The target is a Bet v I/Major latex protein domain-containing protein from Dothideomycetes.

Target sequence: MPFPVLFAIDGSHRHEIMLVESTDSLKALNAKISSLAADSPNCQEFMSKYKKKGGAQHITEMKVRWSTAGREAKTWPATTTVTQDNLEAVLKMVEISGIGRDVLEVKLEAGEEEGKE

Starting antibody Fv, numbered sequentially along each chain: VH: EVQLVESGGGLVQPGGSLRLSCAASGFTFRGYDMNWVRQAPGKGLEWVGEISGKANDYTTHYAESVKGRFTISRDDSKNSLYLQMNSLKTEDTAVYYCARIYGPASRPRGRPLPTSPWGQGTTVTVSS VL: DIVMTQTPLSLSVTPGQPASISCKSSQSLWFSNGKYLLNWVLQKPGQSPQRLIYELSSRASGVPDRFSGSGSGTDFTLKISRVEAEDVGVYYCMQDLDRTTFGQGTKLEIK

A model of the two together, with the target as the first chain:
């Protein structure tokens, strides 16, 4: 059953929303994020710097920022780095927590320009 | 300019081992998933396996014909891709190519993909 | 694994005439980004493979517009509107939806 997840791109004040399945692979998730980052009006302001550089953008890091509400700080980490091995568990925890509480944080880099003339 | 240069091929006996290298230049190697593909003499192209970049957590996948015998690795600091081949069989005789994978997450926006994604290949011959 | 089946396996074409190559996949190649992840690759004699078509119908940089790709679901076609001598080689369909698999190849020759 798909559920909504918020994500934010590093250096951005705006969040975007996407539907995910808890069984999505990291490859599928990264493709969804890349497509939204490129095409969504909610991402245009911060993605303009990557268009000017002319290269592909690459995700270099994904983590979840856990809401602190109702969670003990000594035992609950502020963030967890997303890996292929923990992705399903991370997405299930985000789903259980509810919309808008936990947020995926994504870092991008501009790739080396290829074939630009 | 994008370049991929394979090396390390040679003649080896069945049961032996060989390590292939692929040197990459002209692009942000760490941002791309990479393939090994082979072509036996007079035959078509056969996928050997893949290794993802950092964004996809360096996961690997292998063709059933090589699983358990071949290991793909990469060193992003050296812009290099590797194929460790163990327990070689005569059926592994082929030209081996490295290739960059252009998935939806790694394509340039607003321009076509280039035509030159593959190296020149390195020849592995497994023979008694 | 996704099986890719090409027909014909060999073509002999008079220069200037059209050519068509069919490719069938064992399952849909539709990806969640709204694209079919079906590619066409050409290997000219003595050369490494080169990309012609990606995402069903997009031509790679520098590929002439006489090459076109089409299809949907599991059925795909590469068309060459006017075959030229430089088009000789083996054409492969290739999917990269789930790992990478190739068709058997279609050898194009000039009569």

All structures and outcomes here are computed rather than measured, with each mutation's effect inferred from a model's rating of the interface.

We begin with H:Y102E and H:R107N in CDR-H3. H: and L: mark the antibody's heavy and light chains, and unprefixed residues are the target's. The tyrosine only grazes E114, and the arginine A56. Predicted affinity decreases, so the starting design remains our baseline. The model cannot place this variant reliably, leaving no contacts to explain why.

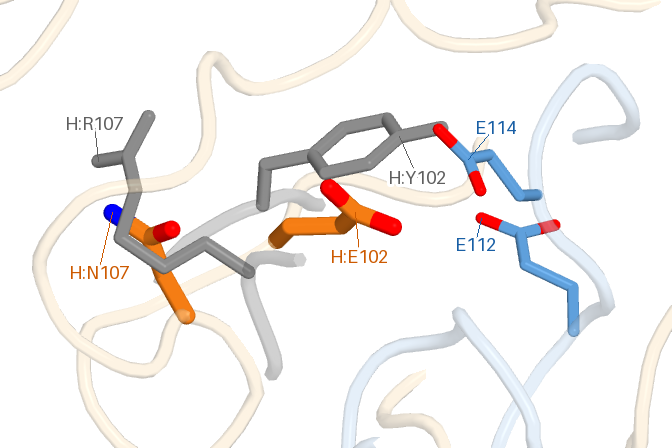
H:Y102E and H:R107N near E112 and E114, with old side chains gray, new ones orange and target residues blue. The close-ups each come from a single predicted structure, whose polar contacts are dashed; the discussion ignores those that don't recur across predictions.

Next come H:G53Y in CDR-H2, where glycine has no steady contact, and H:R109V in CDR-H3, where arginine rests against A38. Predicted binding is greatly improved, and both join the baseline. The tyrosine hydrogen-bonds to N30 and the I59 backbone, the valine meets K51, and H:D33 and H:E50 gain salt bridges to K27. Filling empty space with a hydrogen-bonding ring probably helps, although we cannot divide the credit.

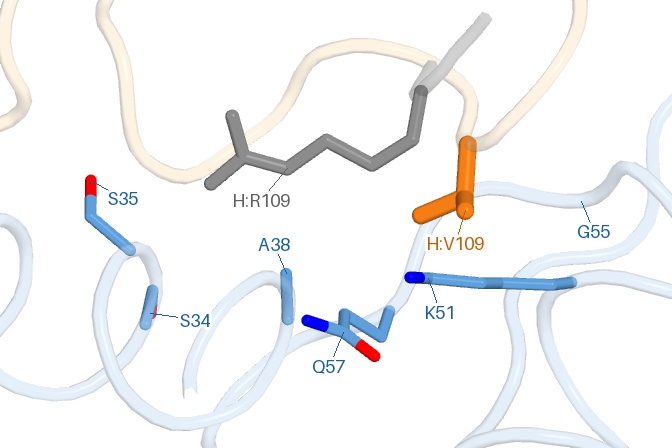
H:R109V with A38, K51 and G55.

Now we pair H:A55M in CDR-H2 with H:P108R in CDR-H3. The alanine touches I59 and T60, while the proline skims G54, G55 and A56. This variant outperforms the baseline in silico and replaces it. Methionine reaches L26, I59, E61 and M62, and arginine lies along the target loop, hydrogen-bonding to the G54 backbone. Fuller nonpolar packing, the loop contact, or both could be responsible.

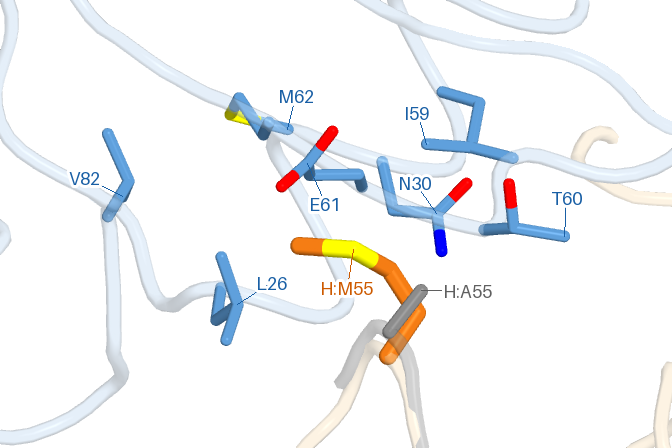
H:A55M among L26, I59, E61 and M62.

What about H:D57L? This CDR-H2 aspartate sits against Q84 and hydrogen-bonds to its backbone. Predicted binding is reduced, so we keep the aspartate. Leucine still touches Q84 but cannot make the bond, suggesting that the polar contact matters.

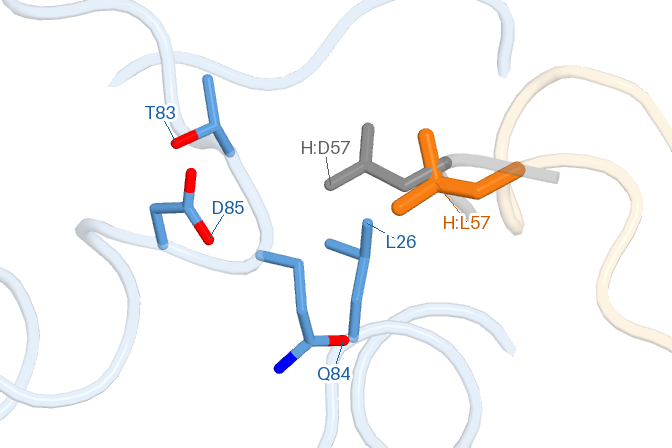
H:D57L beside T83, Q84 and D85.

The next step combines H:Y53W and H:R108Y. The tyrosine bonds to N30 and the I59 backbone while leaning on H58, and the arginine follows the loop from G54 to A56. Predicted affinity falls sharply, and the baseline stands. No dependable pose emerges. Tryptophan's bulk and missing hydroxyl are plausible causes, but so is the loss of arginine.

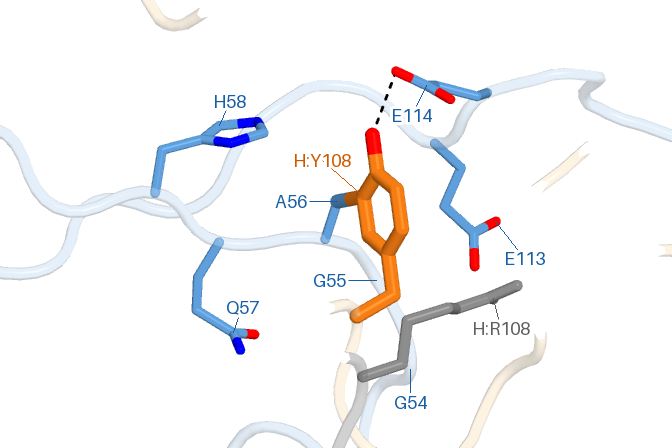
H:R108Y with G54, G55 and A56.

With H:R108N we change only that arginine, with its hydrogen bond to the G54 backbone. The variant is inferior by the score and is set aside. Asparagine bonds to the A56 backbone instead, and its shorter side chain probably covers the loop less well.

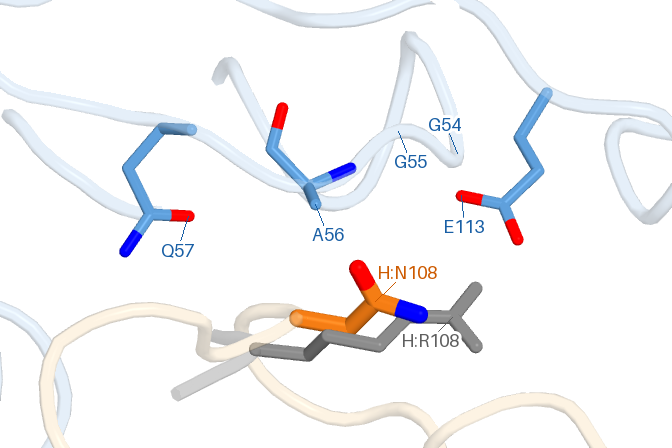
H:R108N alongside G54, A56 and Q57.

Now consider H:F27L in CDR-H1 with L:N33Y in CDR-L1. The phenylalanine just brushes E112, and the asparagine hydrogen-bonds to S35. Predicted binding is essentially unchanged, and we adopt neither. Leucine makes no lasting contact, while tyrosine lies against K32, S35 and L36. Nearby, L:K35 gains a hydrogen bond to S35 and a salt bridge to D39, perhaps offsetting the asparagine's lost bond.

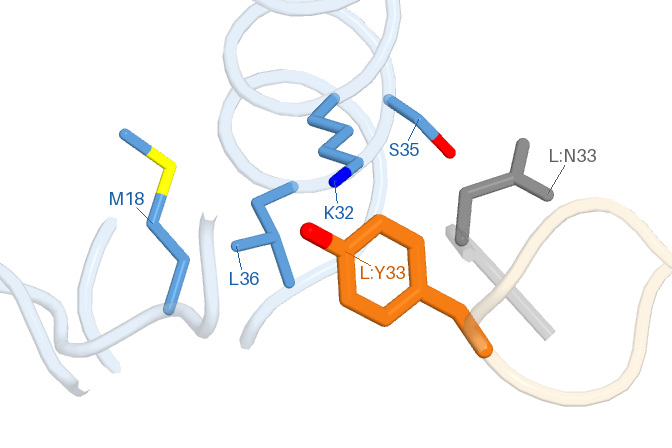
L:N33Y near K32, S35 and L36, with the old binder overlaid on the new pose.

Back in CDR-H3, H:Y102M replaces a tyrosine that now hydrogen-bonds to E113. Predicted affinity increases, and this becomes the baseline. Methionine has no steady target contact, so the contacts do not explain the gain. It may influence how the antibody's own loop sits.

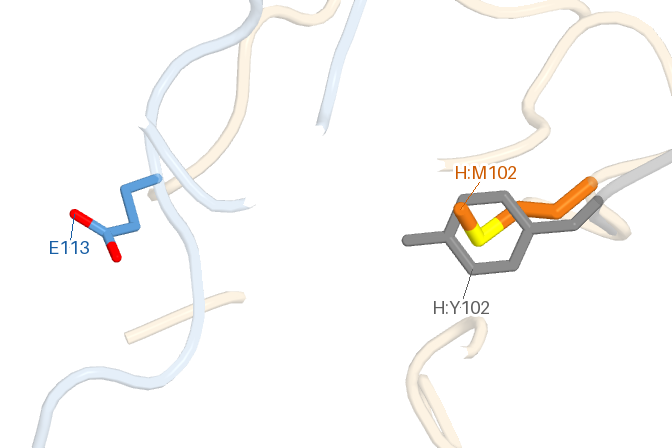
H:Y102M shown with E113.

We try the same exchange in CDR-H1 with H:Y32M, where the tyrosine lightly touches A56. The variant performs about equally in silico, and the baseline stays. Methionine finds no stable partner, suggesting that this side chain contributes little directly.

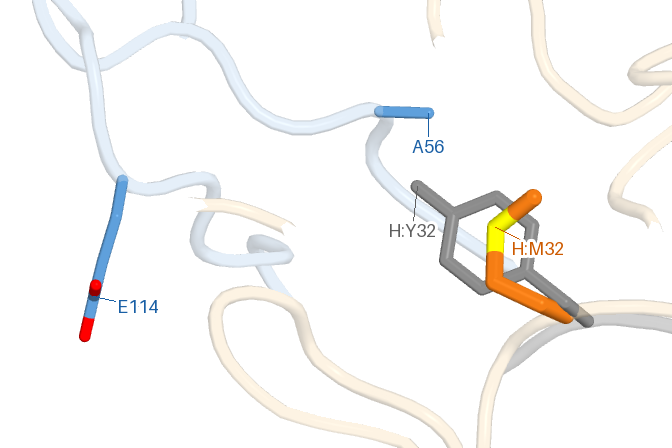
H:Y32M with A56 and E114.

Next are H:E50K in CDR-H2 and H:V109Y. The glutamate forms a salt bridge with K27, and the valine nestles against M47, Y50 and K51, its backbone bonded to G55. The pair underperforms in silico and is dropped. Tyrosine reaches toward A38, Q44 and S48, while lysine puts positive charge beside K27, which also loses its bridge to H:D33. Repulsion is a likely cause, though this step does not isolate it.

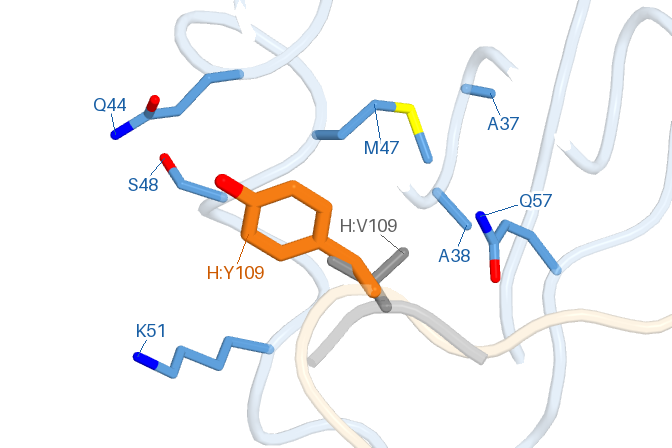
H:V109Y among A38, Q44, M47 and K51.

H:A105G in CDR-H3 and L:F31I in CDR-L1 both alter residues resting on A31, with the phenylalanine also covering A28. Predicted binding is greatly reduced, so neither is kept. Glycine makes only glancing contacts, and isoleucine touches K32 instead. Together they seem to uncover a small nonpolar patch on the target's helix.

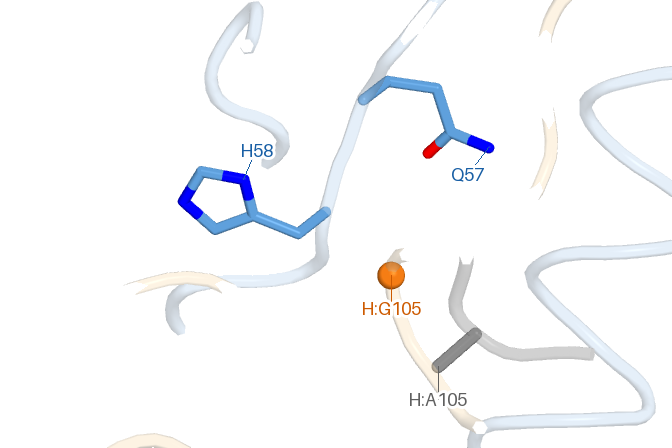
H:A105G near Q57 and H58, with the old binder overlaid on the new pose.

Now we bring together H:D57L and L:N33Y, replacing residues that hydrogen-bond to the Q84 backbone and to S35. The combination is far inferior by the score, and the baseline holds. Leucine touches L26 and Q84, tyrosine reaches the L19 backbone, and the pose shifts. Changing separate polar anchors at once may unsettle the fit, although the baseline has also changed since we first saw these mutations.

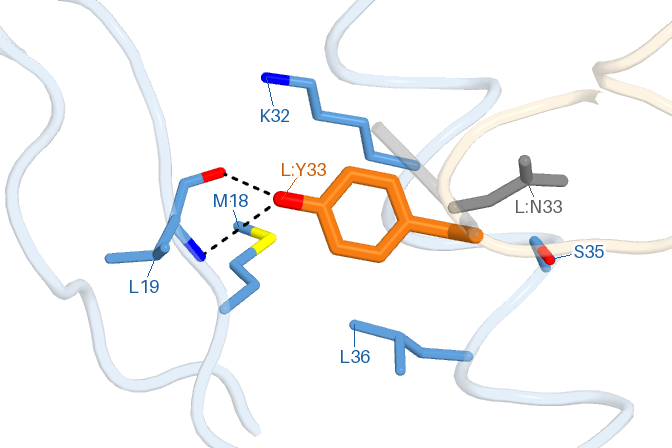
L:N33Y with L19, K32, S35 and L36.

This step joins H:N56S in CDR-H2 with H:P114Y in CDR-H3. The asparagine touches K27 and hydrogen-bonds to N30, while the proline has no regular target contact. Predicted affinity drops steeply, and we retain both originals. Serine appears too short to keep the bond. Tyrosine also fails to engage the target, but removing proline could reshape the loop.

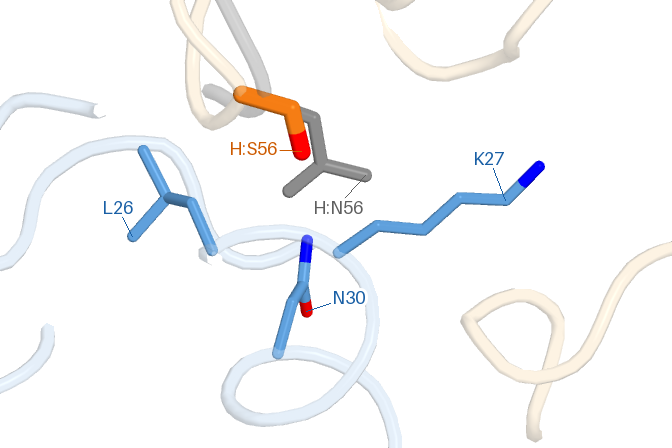
H:N56S beside L26, K27 and N30.

Take H:P104G in CDR-H3 together with L:F31L. The proline contacts A31, and the phenylalanine both A28 and A31. Predicted binding is reduced, leaving the baseline in place. Leucine preserves those contacts and adds K32, but glycine hardly reaches the helix, and L:N33 loses its bond to S35. A more flexible loop may be part of the cost.

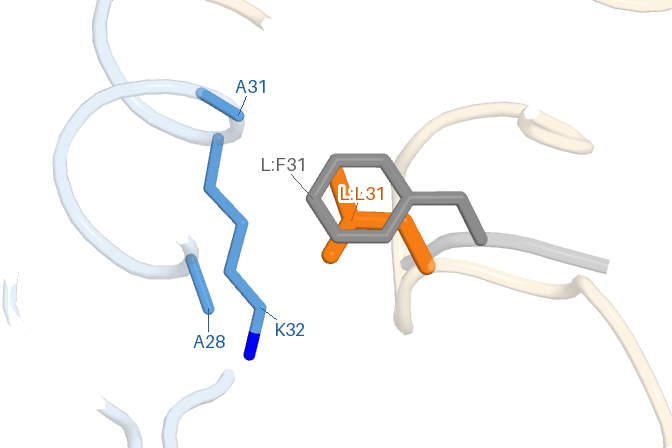
L:F31L with A28, A31 and K32.

With H:F27K we return to the phenylalanine that brushes E112. This variant underperforms by a wide margin in silico and is discarded. Lysine touches E112 and bonds to it through its own backbone, but H:T28 rearranges its contacts and H:R30 loses its salt bridge to E109. Since leucine is tolerated here, a hydrophobic side chain probably supports the shape of CDR-H1.

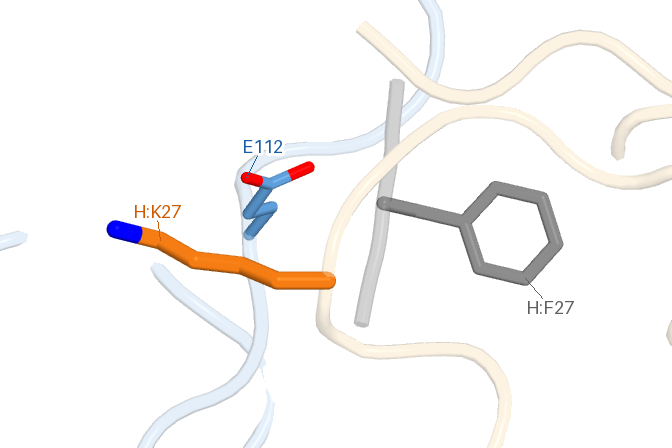
H:F27K near E112, with the old binder overlaid on the new pose.

Then we have H:F27P with H:Y53H, replacing that same phenylalanine near E112 and the tyrosine bonded to N30 and the I59 backbone. Predicted affinity decreases greatly, and neither is carried forward. The pose is too uncertain to interpret. Proline might distort CDR-H1, and histidine might lack tyrosine's reach.

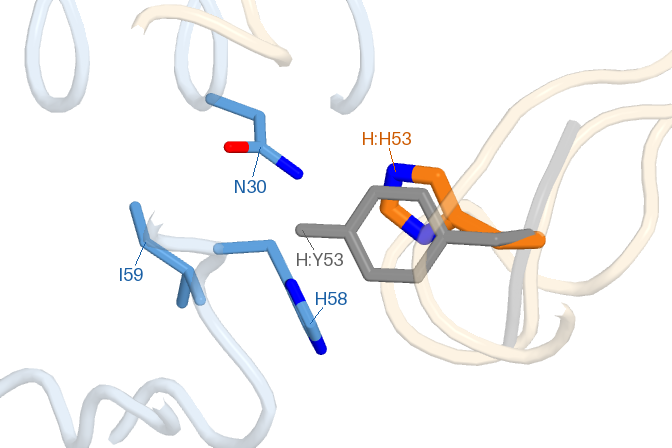
H:Y53H with N30, H58 and I59.

The best design, far superior to the start by the score and with a confidently predicted interface, carries H:G53Y, H:A55M, H:Y102M, H:P108R and H:R109V.

Its sequence is: VH: EVQLVESGGGLVQPGGSLRLSCAASGFTFRGYDMNWVRQAPGKGLEWVGEISYKMNDYTTHYAESVKGRFTISRDDSKNSLYLQMNSLKTEDTAVYYCARIMGPASRRVGRPLPTSPWGQGTTVTVSS VL: DIVMTQTPLSLSVTPGQPASISCKSSQSLWFSNGKYLLNWVLQKPGQSPQRLIYELSSRASGVPDRFSGSGSGTDFTLKISRVEAEDVGVYYCMQDLDRTTFGQGTKLEIK

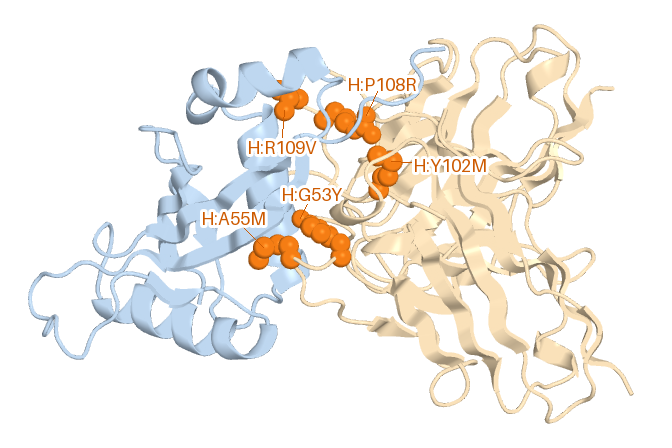
The final complex, with the target pale blue, the binder pale orange and side chains that differ from the start as orange spheres.

So what does this target want? In CDR-H2, the predictions favor a hydrogen-bonding aromatic at H:Y53 for N30 and I59, a long nonpolar side chain at H:M55 for L26 and M62, and polar partners at H:N56 and H:D57 for N30 and Q84. Acidic H:D33 and H:E50 complement K27.

They also favor covering A28 and A31 with nonpolar H:P104, H:A105 and L:F31. In CDR-H3, long H:R108 follows the G55 loop, compact H:V109 fits against M47, Y50 and K51, and H:R107 pairs with D39, while H:M102 seems to help indirectly. Several of these preferences rest on paired mutations and remain tentative.

The predictions argue against positive charge beside K27, glycine facing A31, swapping the Q84 hydrogen bond for hydrophobic contact, and lysine in place of H:F27, even though that phenylalanine scarcely meets the target.